The target is an SRPBCC family protein from a Bacteroidales bacterium.

Target sequence: MAKVESKEVEINSSAEKIFNFLSDFTNFSLLIPDKVENWKATKEKCSFKVTGLTDFGMEISNKTPFTSIVIVNDKDISSPFPFTFNWEFDSINDSKTKVRSFFNLDINPMMSMMVKKPLQNFMDVLVDKLKEKMENNY

Starting minibinder sequence: NELKELIRKIVEELERKGKLSPEEEAMLRRAAEEAIEAIEEIEEAEEEGDEEKKEAAMRRLSRLLFFVAIFVLASNN

Modelled complex:
Amino acid sequence: MAKVESKEVEINSSAEKIFNFLSDFTNFSLLIPDKVENWKATKEKCSFKVTGLTDFGMEISNKTPFTSIVIVNDKDISSPFPFTFNWEFDSINDSKTKVRSFFNLDINPMMSMMVKKPLQNFMDVLVDKLKEKMENNY
Amino acid sequence: NELKELIRKIVEELERKGKLSPEEEAMLRRAAEEAIEAIEEIEEAEEEGDEEKKEAAMRRLSRLLFFVAIFVLASNN
Repeated sequence: MAKVESKEVEINSSAEKIFNFLSDFTNFSLLIPDKVENWKATKEKCSFKVTGLTDFGMEISNKTPFTSIVIVNDKDISSPFPFTFNWEFDSINDSKTKVRSFFNLDINPMMSMMVKKPLQNFMDVLVDKLKEKMENNY
Repeated sequence: NELKELIRKIVEELERKGKLSPEEEAMLRRAAEEAIEAIEEIEEAEEEGDEEKKEAAMRRLSRLLFFVAIFVLASNN
């Protein structure tokens, strides 16, 4: 099991607002990069394709208001590696929250070494986009 | 064949952007080569009627495509 973490960011927004935003995958499209195709989302599920290569599907598995969201593989879209995608929020006060994300991937150590940096870079951009969105109120 | 060409085009595009370290480029190129080999193994297994070989090659291909997709996602940010 490999764990890849984003940097931690402080967002000038409440944990409740950030949690509610991320708990709805229809909002998540605002964070997704250009190479994602066929994006489809409901509140709890999403699916997409990366540049004609492979399909990804995710669903919210668990929510702990207003501290964490756990996202897993959509059971209906086969994945070669089991994974979780996690958001964690640490409320500093009513208007400021520390946010980080992490992936857990069930991959061998050699593949883990290969993907760690690229995936970390992706996740760092993701938390930066979230910060920009929440602080600019959209 | 179409998938093999897509994989080659993706690697060329990622190398052209220049956002990968030489080590990352080498690993991506190796993964792409292995994915192409897995496609060829699937084709061979189909001709031979070897279902076990086909399934193993398909699983290997799926893992390699996932890996390439991660690099694609990382390069757009």

All structures and changes in binding described here are computational predictions, not measurements.

The first design carries Ile10Val + Arg63Leu, and the modelled interface holds level with the start. In the binder's first helix, the shorter Val10 keeps target Leu53 but lets go of Thr51. In the third helix, Leu63 lies against target Pro80 and Phe81, as the arginine does, and adds Met111. The loss and gain may offset each other, or neither may matter much. The starting design remains the parent sequence, the best so far and the base for further edits.

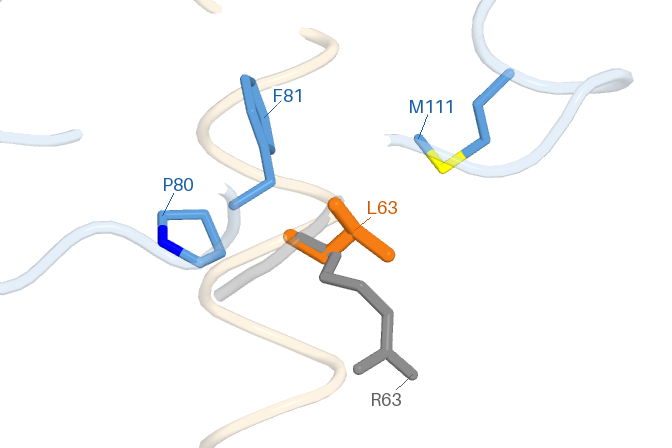
Arg63Leu beside target Pro80, Phe81 and Met111, with the old side chain gray, the new one orange and target residues blue. In every panel, a dashed line is a polar contact in that particular model; the discussion ignores those that don't recur across predictions.

With Phe66Thr + Phe67Trp, the modelled interface deteriorates. In the parent sequence these third-helix rings cover a nonpolar surface, Phe66 meeting target Phe56, Pro80 and Phe81, and Phe67 meeting target Met111, Met114 and Val115. The variant cannot be placed reliably, so its contacts are unknown. Threonine may suit that surface poorly, or tryptophan may crowd it. Both edits are dropped.

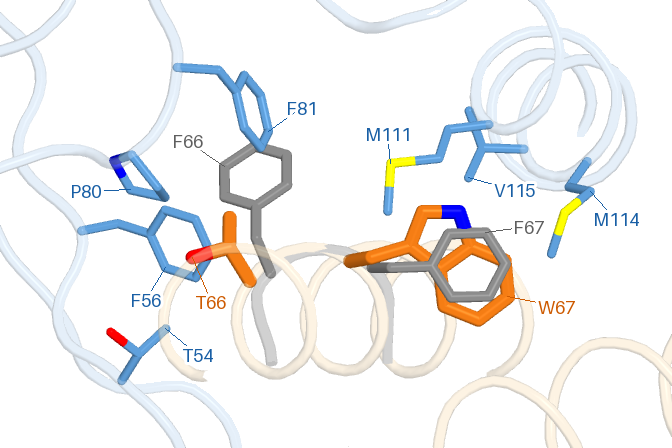
Phe66Thr + Phe67Trp with target Thr54, Phe56, Pro80, Phe81, Met111, Met114 and Val115.

Ala69Ser alone leaves the modelled interface about the same. This third-helix position still sits against target Val50 and Phe56, while the serine and the backbone of binder Leu65 now form hydrogen bonds to target Thr54. Burying a hydroxyl costs it its contact with water, which the new bonds may only just repay. The parent sequence stays as it is.

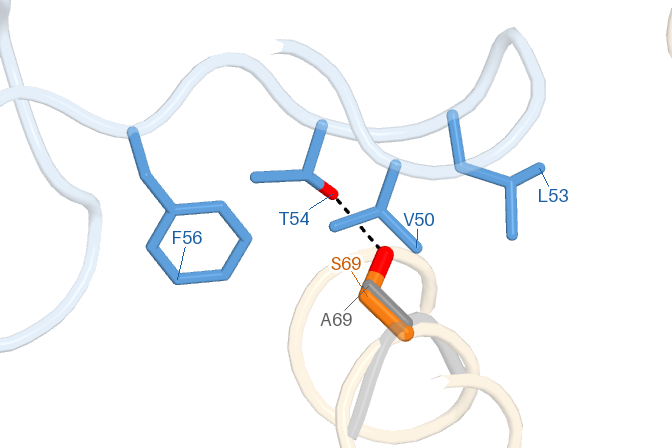
Ala69Ser with target Val50, Leu53, Thr54 and Phe56.

Under Phe67Leu + Ala69Ser, the modelled interface improves. Leu67 touches the same target residues as the phenylalanine, Met111, Met114 and Val115, and the hydrogen bonds to target Thr54 appear again. Since the serine alone makes little difference, the leucine is the likely source of the gain, perhaps because it fits this target helix more comfortably than a rigid ring. Both edits enter the parent sequence.

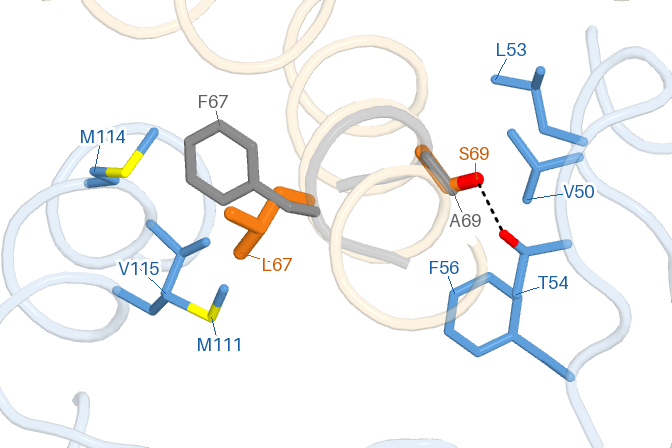
Phe67Leu + Ala69Ser with target Val50, Leu53, Thr54, Phe56, Met111, Met114 and Val115.

Leu6Tyr + Ile10Phe puts aromatic rings on the first helix, and the modelled interface deteriorates. Tyr6 keeps the leucine's contact with target Gly52, reaches Thr51 and hydrogen bonds to its backbone. Phe10 retains target Leu53 but loses Thr51. The rings may be too bulky to settle well here despite the added bond, though neither can be singled out. The design is set aside.

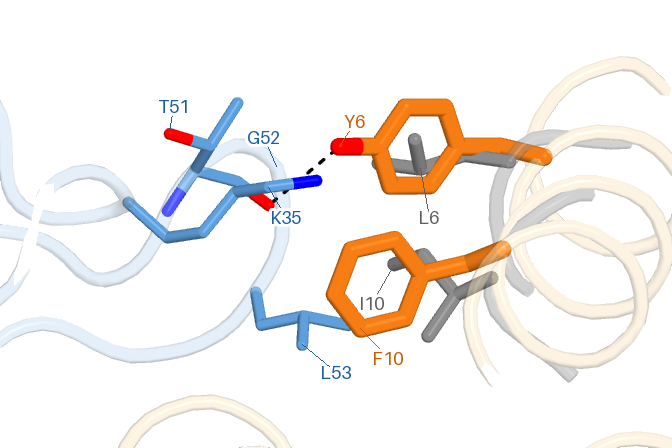
Leu6Tyr + Ile10Phe with target Lys35, Thr51, Gly52 and Leu53.

Ala74Gly, late in the third helix, improves the modelled interface. The alanine rests on target Pro118, whereas glycine only grazes Pro118, Asn121 and Phe122. Elsewhere, binder Phe71 gains target Met114 and binder Val72 gains target Thr51, while binder Asn77 leaves target Val125. Glycine usually costs helix stability, but removing the methyl group may let neighbouring side chains seat better. The edit is carried forward.

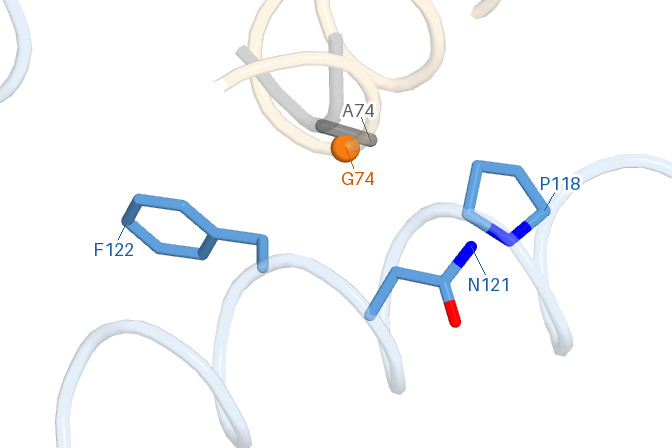
Ala74Gly with target Pro118, Asn121 and Phe122.

The design with Glu24Tyr + Leu73Gln shows a large deterioration in the modelled interface. In the parent sequence, Glu24 on the second helix lies against the oppositely charged target Lys117, and Leu73 on the third sits against target Val50 and Phe122. No dependable arrangement emerges for the variant. A polar amide in that hydrophobic spot is a plausible cause, but losing the acid beside the lysine may also count. Neither edit is kept.

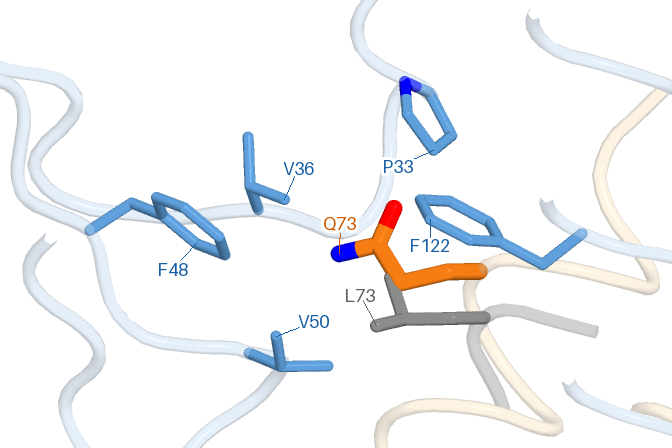
Leu73Gln with target Pro33, Val36, Phe48, Val50 and Phe122.

With Leu67Phe + Leu73Ile, the modelled interface deteriorates. Both positions keep their target partners: Met111, Met114 and Val115 for residue 67, and Val50 and Phe122 for residue 73. Binder Glu13 gains a salt bridge to target Lys35, while binder Phe71 loses target Met114. The result agrees with the earlier preference for leucine over phenylalanine at 67, although isoleucine, which branches next to the backbone, could also fit less well at 73. The parent sequence keeps both leucines.

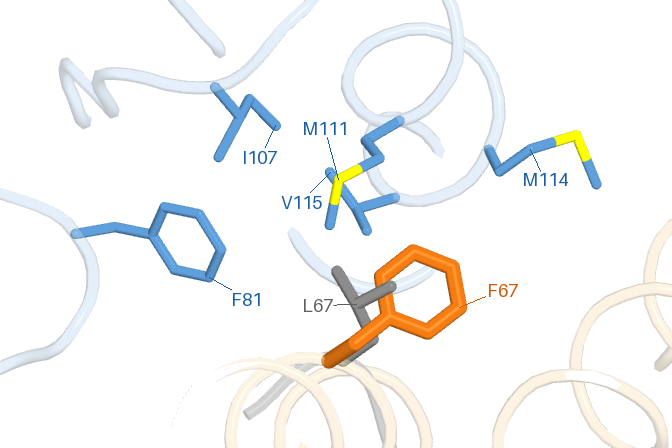
Leu67Phe with target Phe81, Ile107, Met111, Met114 and Val115.

Leu3Phe + Leu67Met makes little difference to the modelled interface. On the first helix, Phe3 settles onto target Leu53, which Leu3 hardly reaches, but binder Leu6 loses that same residue, suggesting a simple exchange. Flexible Met67 keeps the leucine's partners. A salt bridge from binder Glu13 to target Lys35 and a contact from binder Asn77 to target Val125 bring no evident net benefit. The edits are not retained.

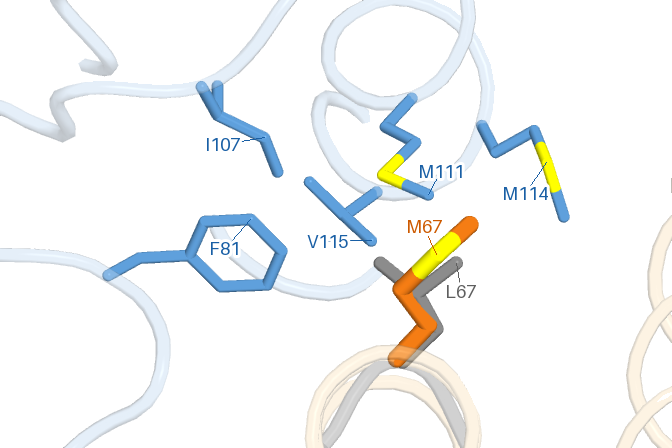
Leu67Met with target Phe81, Ile107, Met111, Met114 and Val115.

After Leu65Tyr + Leu67Ile, the modelled interface is essentially unchanged. Tyr65 preserves the backbone hydrogen bond to target Thr54 and adds contact with Leu53, which binder Leu6 again gives up. Ile67 covers the same patch as leucine, and binder Met27 picks up target Met113. Position 67 thus seems to tolerate several nonaromatic hydrophobic side chains. The parent sequence stands.

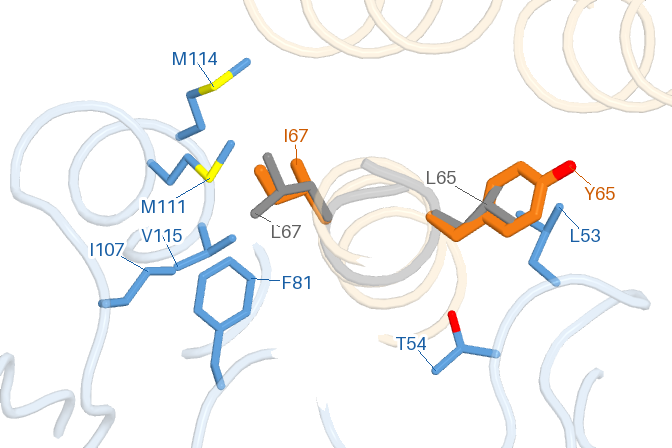
Leu65Tyr + Leu67Ile with target Leu53, Thr54, Phe81, Ile107, Met111, Met114 and Val115.

Met27Asp + Ser75Tyr gives a design whose modelled interface improves. At the end of the third helix, Ser75 merely brushes target Lys35, whereas Tyr75 lies against target Pro118 and Asn121. On the second helix, Asp27 touches target Met114 as the methionine does. Binder Val72 loses target Thr51, and binder Asn76 loses target Pro33. Aromatic rings pack well on proline, making the tyrosine an appealing explanation, but the edits are not tested separately. Both join the parent sequence.

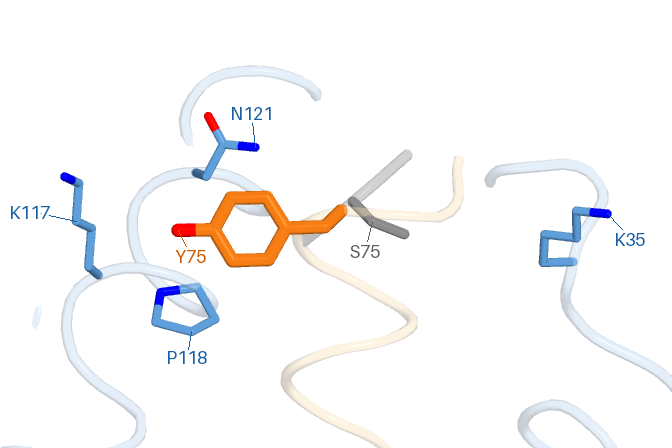
Ser75Tyr with target Lys35, Lys117, Pro118 and Asn121.

When Arg63Leu + Phe66Gly is applied, the modelled interface improves. Leu63 keeps target Phe81 and trades Pro80 for Met111, while Gly66 gives up nearly all of the ring's packing against target Phe56, Pro80, Phe81 and Leu105. The hydrogen bonds to target Thr54 disappear too. In return, binder Leu65, Ile70 and Val72 gain target Leu53, Phe81 and Thr51, respectively. Removing the ring may let the helix settle differently, although the leucine's share of the gain is unknown. Both edits are carried forward.

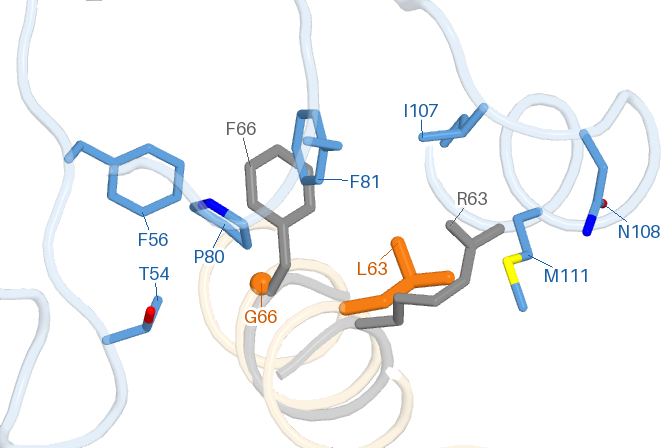
Arg63Leu + Phe66Gly with target Thr54, Phe56, Pro80, Phe81, Ile107, Asn108 and Met111.

Glu12Val leaves the modelled interface much as it is. Neither glutamate nor valine makes a lasting contact with the target from this first-helix position, which probably explains why removing the charge matters so little. The edit is not taken up.

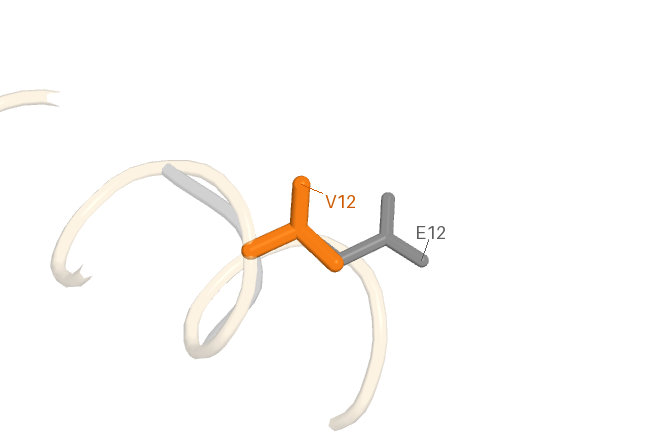
Glu12Val, with no target residue near enough to be drawn.

With Leu65Ile + Tyr75Trp, the modelled interface deteriorates sharply. Binder residue 65 shifts from target Leu53 to Thr54. Trp75 still lies against target Pro118 and Asn121, but lacks the hydrogen bond that Tyr75 makes to Asn121 in the current parent sequence. The missing bond and the lost Leu53 packing may both contribute, though these modest changes do not fully explain so large a decline. The design is discarded.

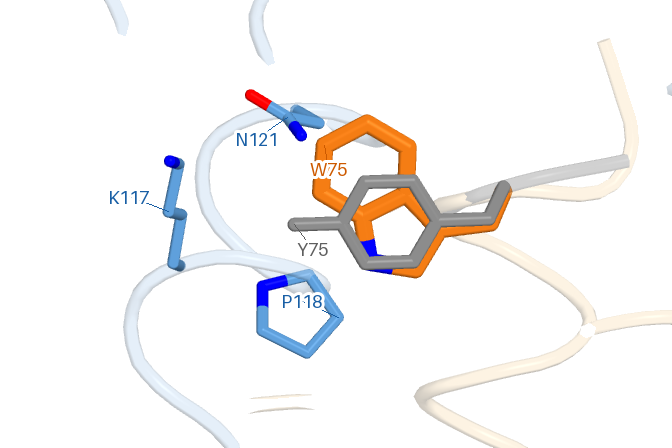
Tyr75Trp with target Lys117, Pro118 and Asn121.

Glu13Val + Ile70Asp makes the modelled interface deteriorate severely. Glu13 has only a glancing contact with target Lys35, but Ile70 sits at the centre of the binding face among target Phe81, Val115, Pro118 and Leu119. The variant has no trustworthy placement. Burying a charge among nonpolar side chains is costly, so aspartate is the likelier cause, although it is not tested alone. Neither edit is kept.

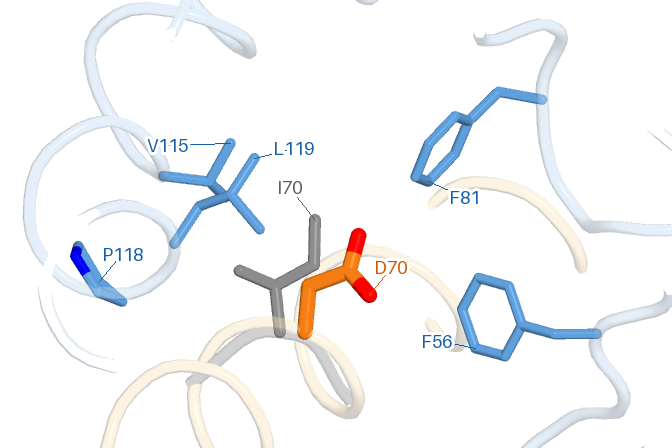
Ile70Asp, overlaid on the parent sequence's pose, with target Phe56, Phe81, Val115, Pro118 and Leu119.

In the design carrying Leu63Tyr + Leu67Phe, the modelled interface deteriorates. Tyr63 keeps target Phe81 and Met111, adds Ile107 and hydrogen bonds to both the backbone and side chain of Asn108. Phe67 adds target Met114 to Met111 and Val115. Binder Leu65 gains target Thr54, but binder Tyr75 loses its packing against target Asn121. Extra bulk here may disturb the far end of the helix, so more contacts need not mean a better fit. The parent sequence is retained.

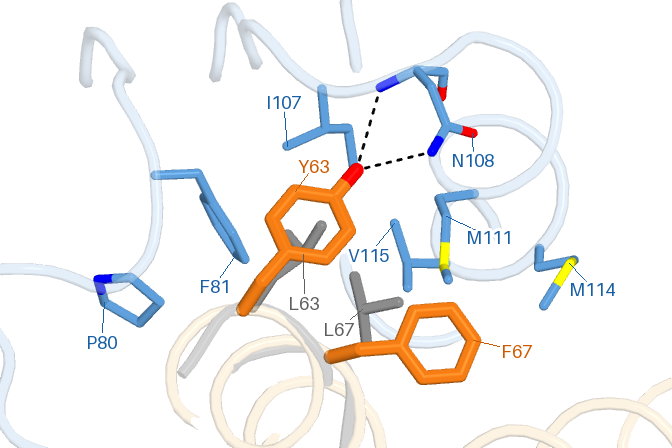
Leu63Tyr + Leu67Phe with target Pro80, Phe81, Ile107, Asn108, Met111, Met114 and Val115.

With Ala31Phe + Ser62Asn, the modelled interface improves. On the second helix, Ala31 scarcely reaches target Met114, while Phe31 rests on both Met114 and Val115. On the third, Asn62 turns the serine's faint touch on target Pro80 into packing and hydrogen bonds to target Thr54. Binder Leu65 also gains Thr54, and binder Phe71 loses target Met114. Both edits appear to fill unused room at the edge of the interface, and either could account for the gain. Both are kept.

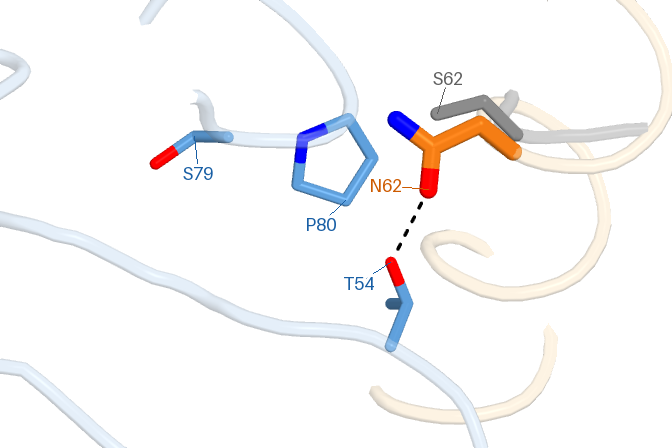
Ser62Asn with target Thr54, Ser79 and Pro80.

The best design overall carries Met27Asp + Ala31Phe + Ser62Asn + Arg63Leu + Phe66Gly + Phe67Leu + Ala69Ser + Ala74Gly + Ser75Tyr. Its modelled interface is greatly improved over the start and is predicted with confidence.

Final sequence: NELKELIRKIVEELERKGKLSPEEEADLRRFAEEAIEAIEEIEEAEEEGDEEKKEAAMRRLNLLLGLVSIFVLGYNN

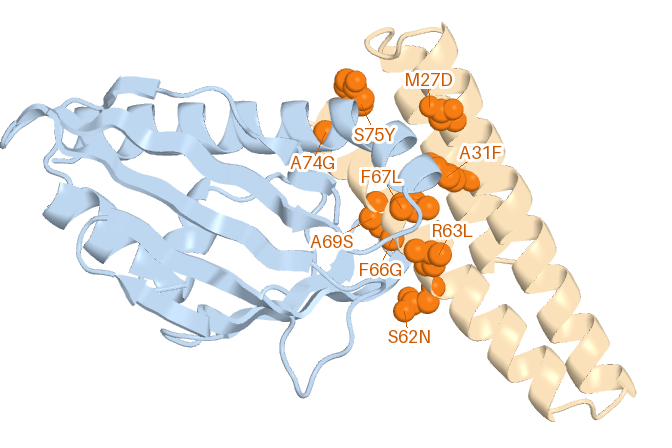
The whole final complex, with the target pale blue, the binder pale orange and side chains that differ from the start as orange spheres.

The predictions favor a binder that lays a mostly hydrophobic third helix between the target's Val50 to Phe56 stretch, its Pro80 and Phe81 loop, and its helical surface from Met111 to Val125. At the centre are binder Ile70, against target Phe81, Val115, Pro118 and Leu119, and binder Leu73, against target Val50 and Phe122. Leucine suits binder positions 63, 65 and 67, with methionine or isoleucine apparently tolerated at 67, and Val68, Phe71 and Val72 complete the face. Between these, small residues are favored: glycine at 74, glycine at 66 alongside Leu63, and alanine or serine at 69.

Around the rim, the favored design has binder Tyr75 on target Pro118 and Asn121, binder Phe31 on target Met114 and Val115, and binder Asn62 bonded to target Thr54, though each arrives with a partner edit. Aliphatic Leu6 and Ile10 cover target Thr51 to Leu53. On the evidence of paired edits, the predictions disfavor polar or charged residues at binder positions 70 and 73, aromatic rings at 67 or at 6 and 10 together, and Ile65 combined with Trp75. An added hydrogen bond or salt bridge is no assurance of a better modelled interface, and the fit of the whole helix appears to matter more.